# Binding an Asp23/Gls24 family protein with a nanobody

This site on the Corynebacterium Asp23/Gls24 family envelope stress response protein posed a problem of mixed chemistry. Its helices, strands and loops presented nonpolar side chains, charges of both signs and exposed backbone, and any polar group that a binder covered would have to give up water.

Target sequence: MSDSVESPTTRFELDAPAAHRIVEAVLGTQGVAKLHAGSFGEVSLLYPGQRIAGLKRPNPRDDRHLEVHIVFDMAEQVPVKDVAEGARAAALEACSELSRVDVVVADAISSALDTNKE

Starting nanobody: QVQLVESGGGSVQAGGSLRLSCAASGSILNFGAMGWFRQAPGKEREGVAALVMYDESTYYADSVKGRFTVSLDNAKNTVYLQMNSLKPEDTALYYCAAALKYRRQQLDPSNYNYWGQGTQVTVSA

Predicted structure:
Amino acid sequence: MSDSVESPTTRFELDAPAAHRIVEAVLGTQGVAKLHAGSFGEVSLLYPGQRIAGLKRPNPRDDRHLEVHIVFDMAEQVPVKDVAEGARAAALEACSELSRVDVVVADAISSALDTNKE
Amino acid sequence: QVQLVESGGGSVQAGGSLRLSCAASGSILNFGAMGWFRQAPGKEREGVAALVMYDESTYYADSVKGRFTVSLDNAKNTVYLQMNSLKPEDTALYYCAAALKYRRQQLDPSNYNYWGQGTQVTVSA
Repeated sequence: MSDSVESPTTRFELDAPAAHRIVEAVLGTQGVAKLHAGSFGEVSLLYPGQRIAGLKRPNPRDDRHLEVHIVFDMAEQVPVKDVAEGARAAALEACSELSRVDVVVADAISSALDTNKE
Repeated sequence: QVQLVESGGGSVQAGGSLRLSCAASGSILNFGAMGWFRQAPGKEREGVAALVMYDESTYYADSVKGRFTVSLDNAKNTVYLQMNSLKPEDTALYYCAAALKYRRQQLDPSNYNYWGQGTQVTVSA
């Protein structure tokens, strides 16, 4: 039915500005150190003139389903499950058009917040 | 641990160009950011340029905008600083640095975990 009423199922395309907003929200989550680009840099979205690492569409036909790969920071002492849930929630809040976000905790590090002693 | 090795420093006349290189011993994709810093005699170390790994976005100190360009080459595991239109005020020891974790203040040296030995840049009037 091609009537004048817009529905929530109208086509959505995840563009570069939205992808950046999602990444910034995920990176602001306590316990997330950075995004993970996969072992060979294969986890990314490609846009004209830029690459955004750490995001993947599990189904290329579904821009509303996003996979987010993160590196967990053990030094912040937040359980990894809570870090993953925080990242998922942050992504959904940053882009309400998403219907599903899966978080992959691909690696862990322990950061140190040492100041430069010079 | 990660080792960073700078090269490309030297002496040049004002208006000239230099390209600094920073080779990392491990994959640069494992960092949140890489940056270039400099320190002139009697001055504080200051951020010059930085590159954020997830989207390769770049950040510059106001004093170098339009003259300096940071870039990377994933195949060579190397970050570059192209310095054009050099001025005597650019004379300093230039450091490459890498951050384990992403932080929003990309030119803040306290966010960086690993540092190179530095390479001298001298710009004659």

All structures and binding outcomes here were predicted by computer, not measured. Each step applied one or two replacements to the baseline, the best design at that point. Residues are numbered sequentially along each chain, not by an antibody scheme.

## Lysine 101 to leucine

With lysine 101 to leucine in CDR3, the binder was predicted to grip the target far worse. The lysine had rested on target Ala33 and formed salt bridges with Asp73 and Glu76. The variant had no reliable pose, plausibly because leucine offered those acids no countercharge.

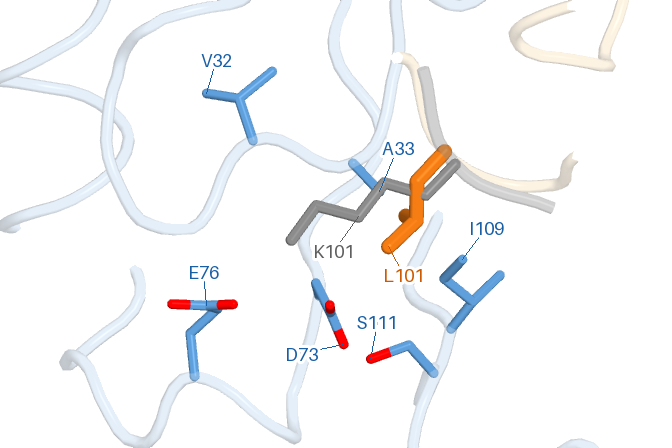
Lysine 101 to leucine near target Ala33, Asp73 and Glu76, with the old side chain gray, the new one orange and target residues blue. These views use one predicted model apiece and draw its polar contacts as dashes; the discussion ignores those that don't recur across predictions.

## Leucine 100 to proline

For leucine 100 to proline in CDR3, the computed call was far worse. Leucine had only grazed target Lys34 and Ile109, yet the variant could not be placed with confidence. Proline restricts the backbone and lacks an amide hydrogen, so it may have distorted the loop.

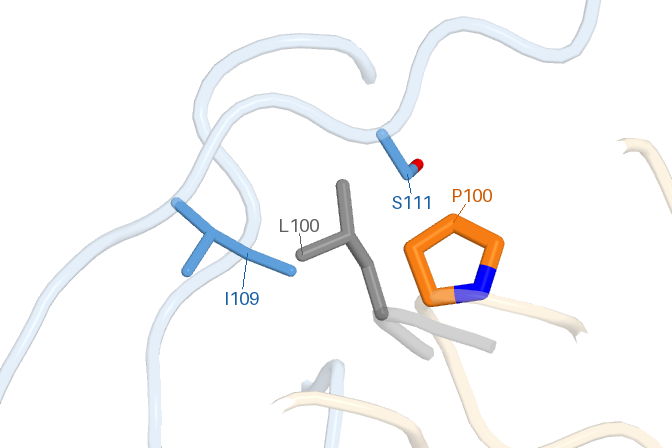
Leucine 100 to proline beside target Ile109 and Ser111.

## Tyrosine 54 to isoleucine

On its own, tyrosine 54 to isoleucine in CDR2 appeared to strongly disfavor predicted binding. Tyrosine had covered target Val23, Leu27, Leu35 and Ile52, hydrogen-bonded to Glu24 and paired backbones with Ala53. No dependable pose remained, suggesting that a shorter, branched side chain could not span this nonpolar patch.

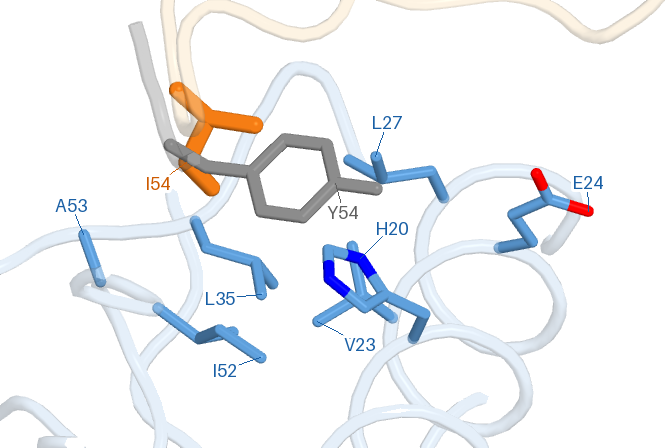
Tyrosine 54 to isoleucine among target Val23, Leu27, Leu35 and Ile52.

## Tyrosine 102 to serine

Assessed for binding, the variant with tyrosine 102 to serine in CDR3 was expected to hold far less strongly than the baseline. Tyrosine had lain against target Leu27, with hydrogen bonds to Glu24 and, backbone to backbone, Ala33. The pose became uncertain, perhaps because serine was too small to cover Leu27.

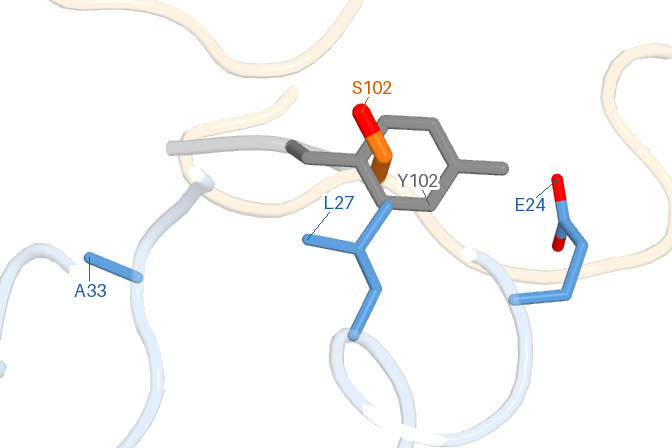
Tyrosine 102 to serine with target Glu24, Leu27 and Ala33.

## Phenylalanine 31 to arginine

Computationally, the binder carrying phenylalanine 31 to arginine in CDR1 bound far less favorably than the baseline. Phenylalanine had only brushed target Lys34, so there was little contact to lose. Repulsion between arginine and that lysine was a possible cause, though the variant had no trustworthy pose to show it.

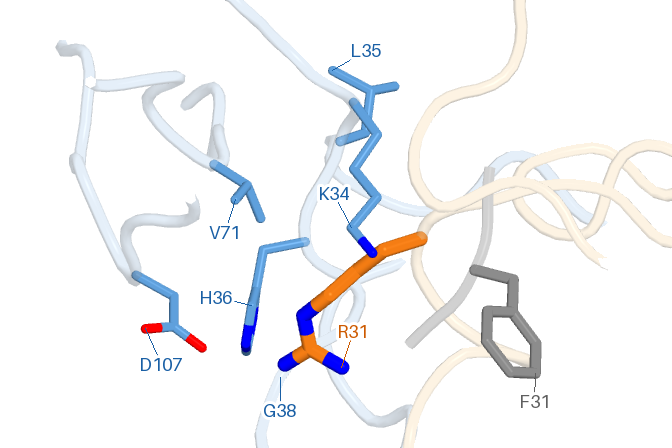
Phenylalanine 31 to arginine, laid onto the earlier pose, near target Lys34 and His36.

## Tyrosine 54 to tryptophan and leucine 100 to lysine

With tyrosine 54 to tryptophan and leucine 100 to lysine, the binder was predicted to grip better and became the baseline. Tryptophan kept the contacts with target Val23, Leu27, Ile52 and Ala53. Its broader ring lay against His20 and Glu24, giving up Leu35 and the Glu24 hydrogen bond.

The new lysine met target Ile109, made backbone hydrogen bonds involving Lys34 and Ser110, and paired its charge with Asp114. Elsewhere, binder Arg45 lost its salt bridge to target Glu118, and binder Tyr102 and Arg104 lost hydrogen bonds to target Glu24. Neither replacement could be credited separately.

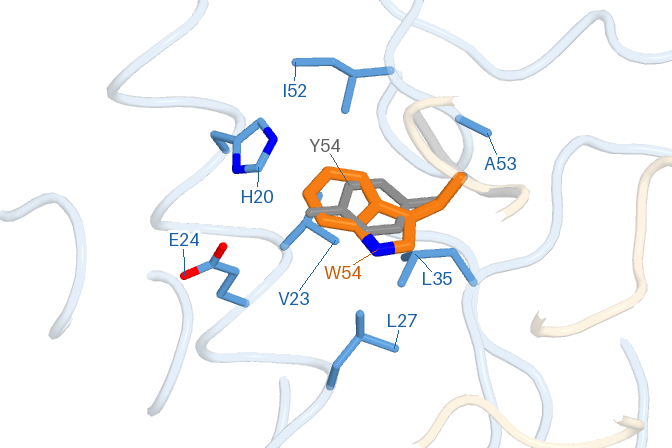
Tyrosine 54 to tryptophan among target His20, Val23, Glu24, Leu27 and Ile52.

## Lysine 100 to alanine and asparagine 113 to tyrosine

For lysine 100 to alanine with asparagine 113 to tyrosine, both in CDR3, the predicted call was far worse. No convincing pose emerged. Alanine could not reproduce the salt bridge to target Asp114, while tyrosine added bulk where asparagine had skimmed target Asp114 and Asn116. Either could have been responsible.

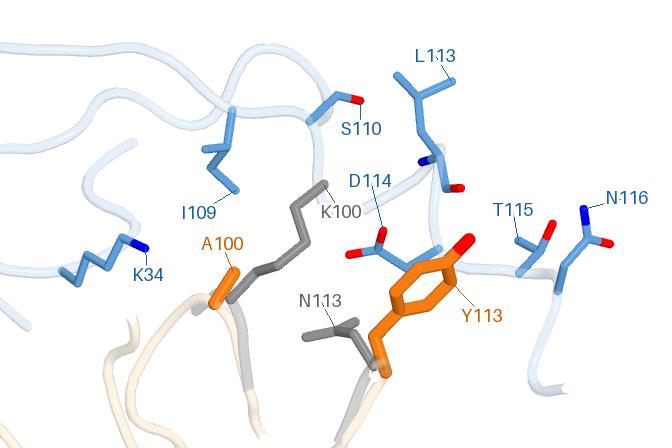
Lysine 100 to alanine and asparagine 113 to tyrosine, laid onto the earlier pose, near target Ile109, Asp114 and Asn116.

## Tryptophan 54 to isoleucine and aspartate 55 to glycine

Taken together, tryptophan 54 to isoleucine and aspartate 55 to glycine appeared to strongly disfavor modelled binding. CDR2 gave up both the large ring and the aspartate that had touched and hydrogen-bonded to target His20, and the pose was unresolved. Isoleucine had already fared badly alone, so glycine's share was unknown.

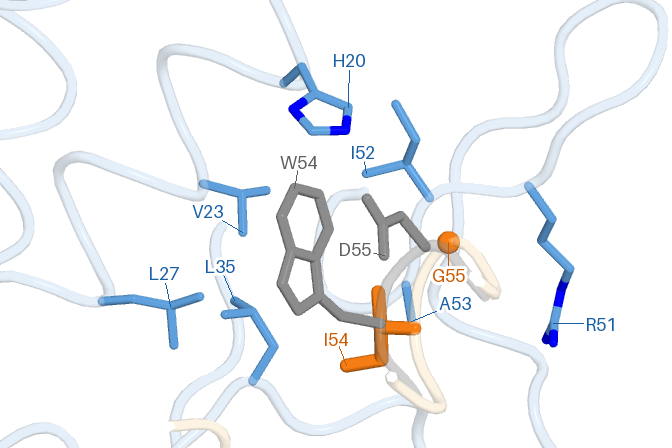
Tryptophan 54 to isoleucine and aspartate 55 to glycine, laid onto the earlier pose, near target His20, Leu27 and Ile52.

## Asparagine 30 to threonine

The variant with asparagine 30 to threonine in CDR1 was predicted to bind far less strongly than the baseline. Asparagine had leaned on target His36 and hydrogen-bonded to the backbone of Ala37 and Gly38. Threonine kept only the backbone hydrogen bond to target Lys34, probably lacking the amide's reach toward that loop.

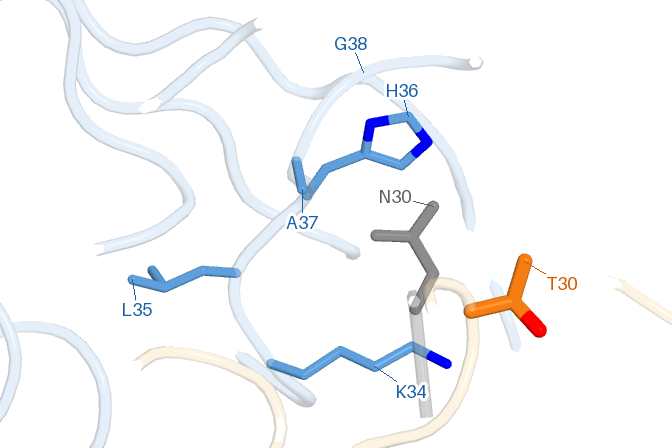
Asparagine 30 to threonine along target Lys34 through Gly38.

## Tryptophan 54 to valine

Computationally, the binder carrying tryptophan 54 to valine bound much less favorably than the baseline. Tryptophan had spanned the target from the His20 helix to Ile52, whereas valine gave no reliable pose. As with isoleucine, nonpolar character apparently could not substitute for a broad ring.

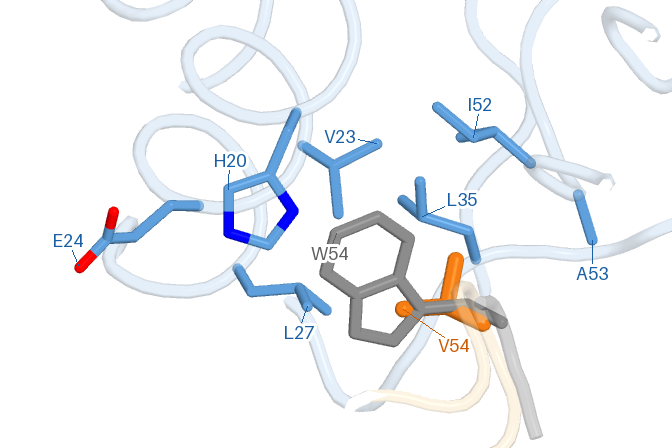
Tryptophan 54 to valine among target His20, Val23, Leu27 and Ile52.

## Glycine 32 to alanine

With glycine 32 to alanine in CDR1, the binder was expected to grip better, and the replacement was carried forward. Glycine had scarcely reached target Lys34, while alanine settled against it. Binder Asn30 and Lys100 lost their backbone hydrogen bonds to that residue, but the methyl's packing, or a stiffer loop, may have outweighed this.

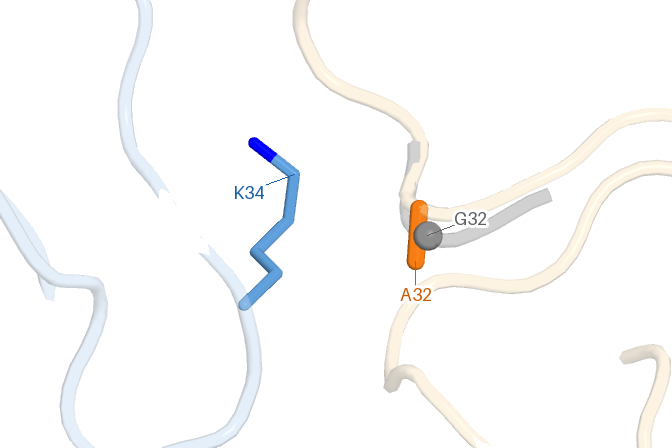
Glycine 32 to alanine beside target Lys34.

## Phenylalanine 31 to glutamate

For phenylalanine 31 to glutamate, the computed call was better, making this the new baseline. Both side chains only grazed target Lys34, so direct contact did not explain the gain. However, binder Leu29 now met target Ala37 and Gly41, and binder Asn30 regained its backbone bond to target Lys34. The loop may have settled differently, and a preference for negative charge near that lysine would also fit the arginine result.

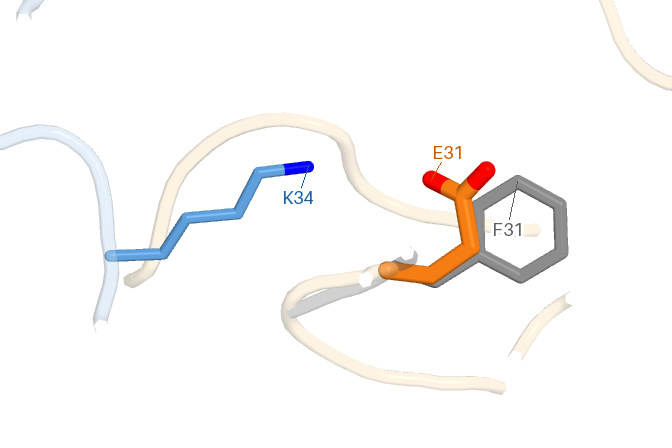
Phenylalanine 31 to glutamate beside target Lys34.

## Tyrosine 102 to lysine

By itself, tyrosine 102 to lysine appeared to strongly disfavor predicted binding. Lysine preserved the contact with target Leu27 and the backbone pairing with Ala33, even adding a hydrogen bond to the Leu27 backbone. These contacts did not explain the loss, though with the serine result it suggested that the ring mattered.

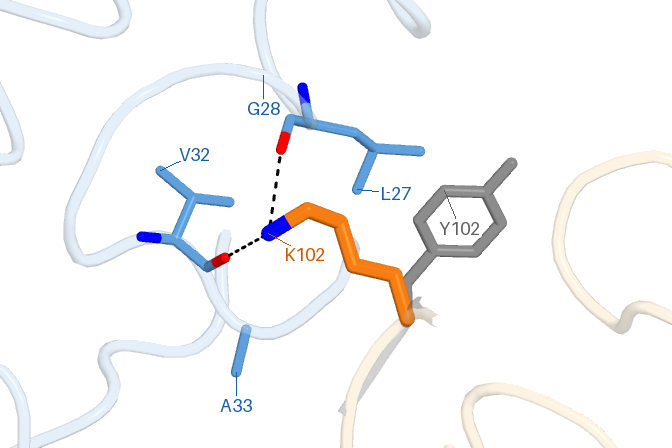
Tyrosine 102 to lysine with target Leu27 and Ala33.

## Tryptophan 54 to tyrosine and lysine 100 to leucine

Assessed for binding, the variant with tryptophan 54 to tyrosine and lysine 100 to leucine was predicted to hold far less strongly than the baseline. Tyrosine recovered target Leu35 but left His20 and Glu24. Leucine kept the backbone bond to target Lys34 but lost Ile109 and the Asp114 salt bridge. This reversal supported the earlier pair without separating its members.

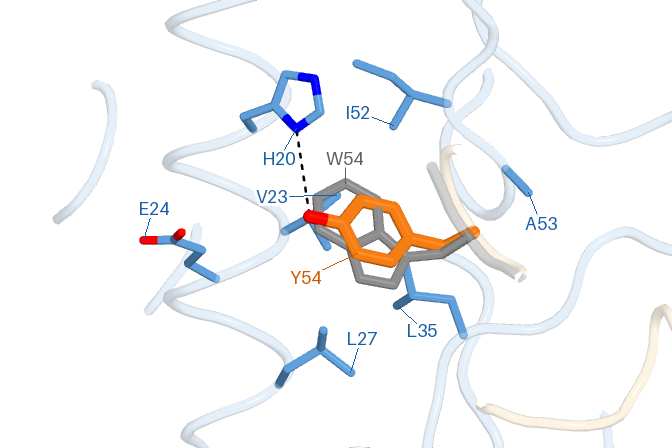
Tryptophan 54 to tyrosine among target His20, Glu24, Leu35 and Ile52.

## Asparagine 30 to aspartate and tyrosine 114 to arginine

Computationally, the binder carrying asparagine 30 to aspartate and tyrosine 114 to arginine bound less favorably than the baseline. Aspartate, lacking the amide's hydrogen-bond donor, kept the backbone bond to target Lys34 but lost His36, Ala37 and Gly38. Binder Leu29 also left target Ala37, Phe40 and Gly41. In CDR3, tyrosine had brushed target Asp114, and arginine found no lasting partner. The contacts pointed toward position 30, but the step did not isolate it.

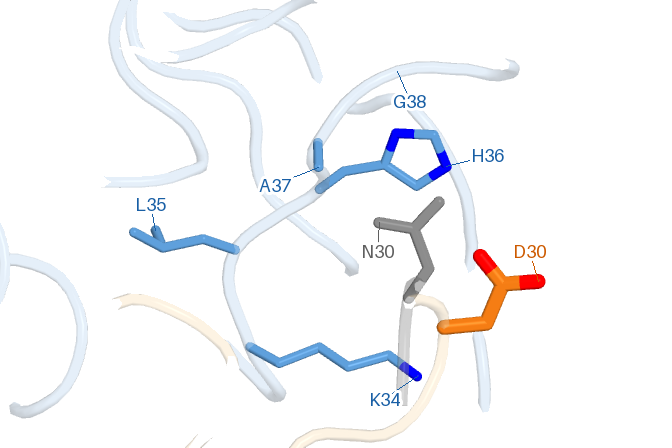
Asparagine 30 to aspartate along target Lys34 through Gly38.

## Alanine 32 to glutamine

With alanine 32 to glutamine, the binder was predicted to grip far worse. Glutamine still lay against target Lys34, which gained a salt bridge to binder Glu31 and lost its backbone bond with binder Lys100. Binder Trp54 also picked up target Leu35. These mixed changes gave no clear explanation, although the larger side chain may have crowded the site.

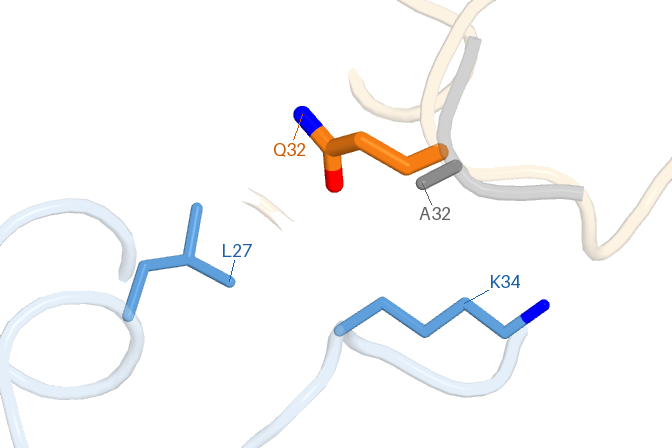
Alanine 32 to glutamine with target Leu27 and Lys34.

## The resulting design and what the target wanted

The best design carried phenylalanine 31 to glutamate, glycine 32 to alanine, tyrosine 54 to tryptophan and leucine 100 to lysine. It was predicted to bind far better than the start, with a confidently modelled interface.

Final sequence: QVQLVESGGGSVQAGGSLRLSCAASGSILNEAAMGWFRQAPGKEREGVAALVMWDESTYYADSVKGRFTVSLDNAKNTVYLQMNSLKPEDTALYYCAAAKKYRRQQLDPSNYNYWGQGTQVTVSA

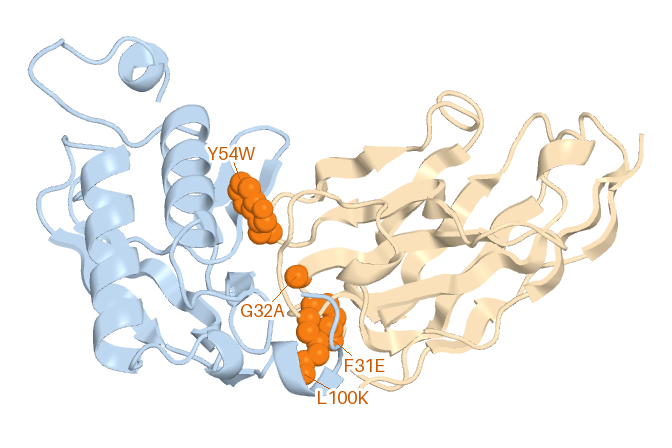
The final complex, with the target pale blue, the binder pale orange and side chains that differ from the start as orange spheres.

The predictions favored aromatic rings at binder positions 54 and 102, around target Leu27, and lysines at 100 and 101, the first facing target Asp114 and the second Asp73 and Glu76. Binder Trp54 and Lys100 outperformed the starting residues only as a tested pair. In CDR1, the predictions favored asparagine at 30 for the target's His36 to Gly38 loop, with glutamate at 31 and a small alanine at 32 beside target Lys34.

They argued against branched aliphatic residues at binder position 54, serine or lysine at 102, leucine at 101, proline at 100, threonine at 30, arginine at 31 and glutamine at 32.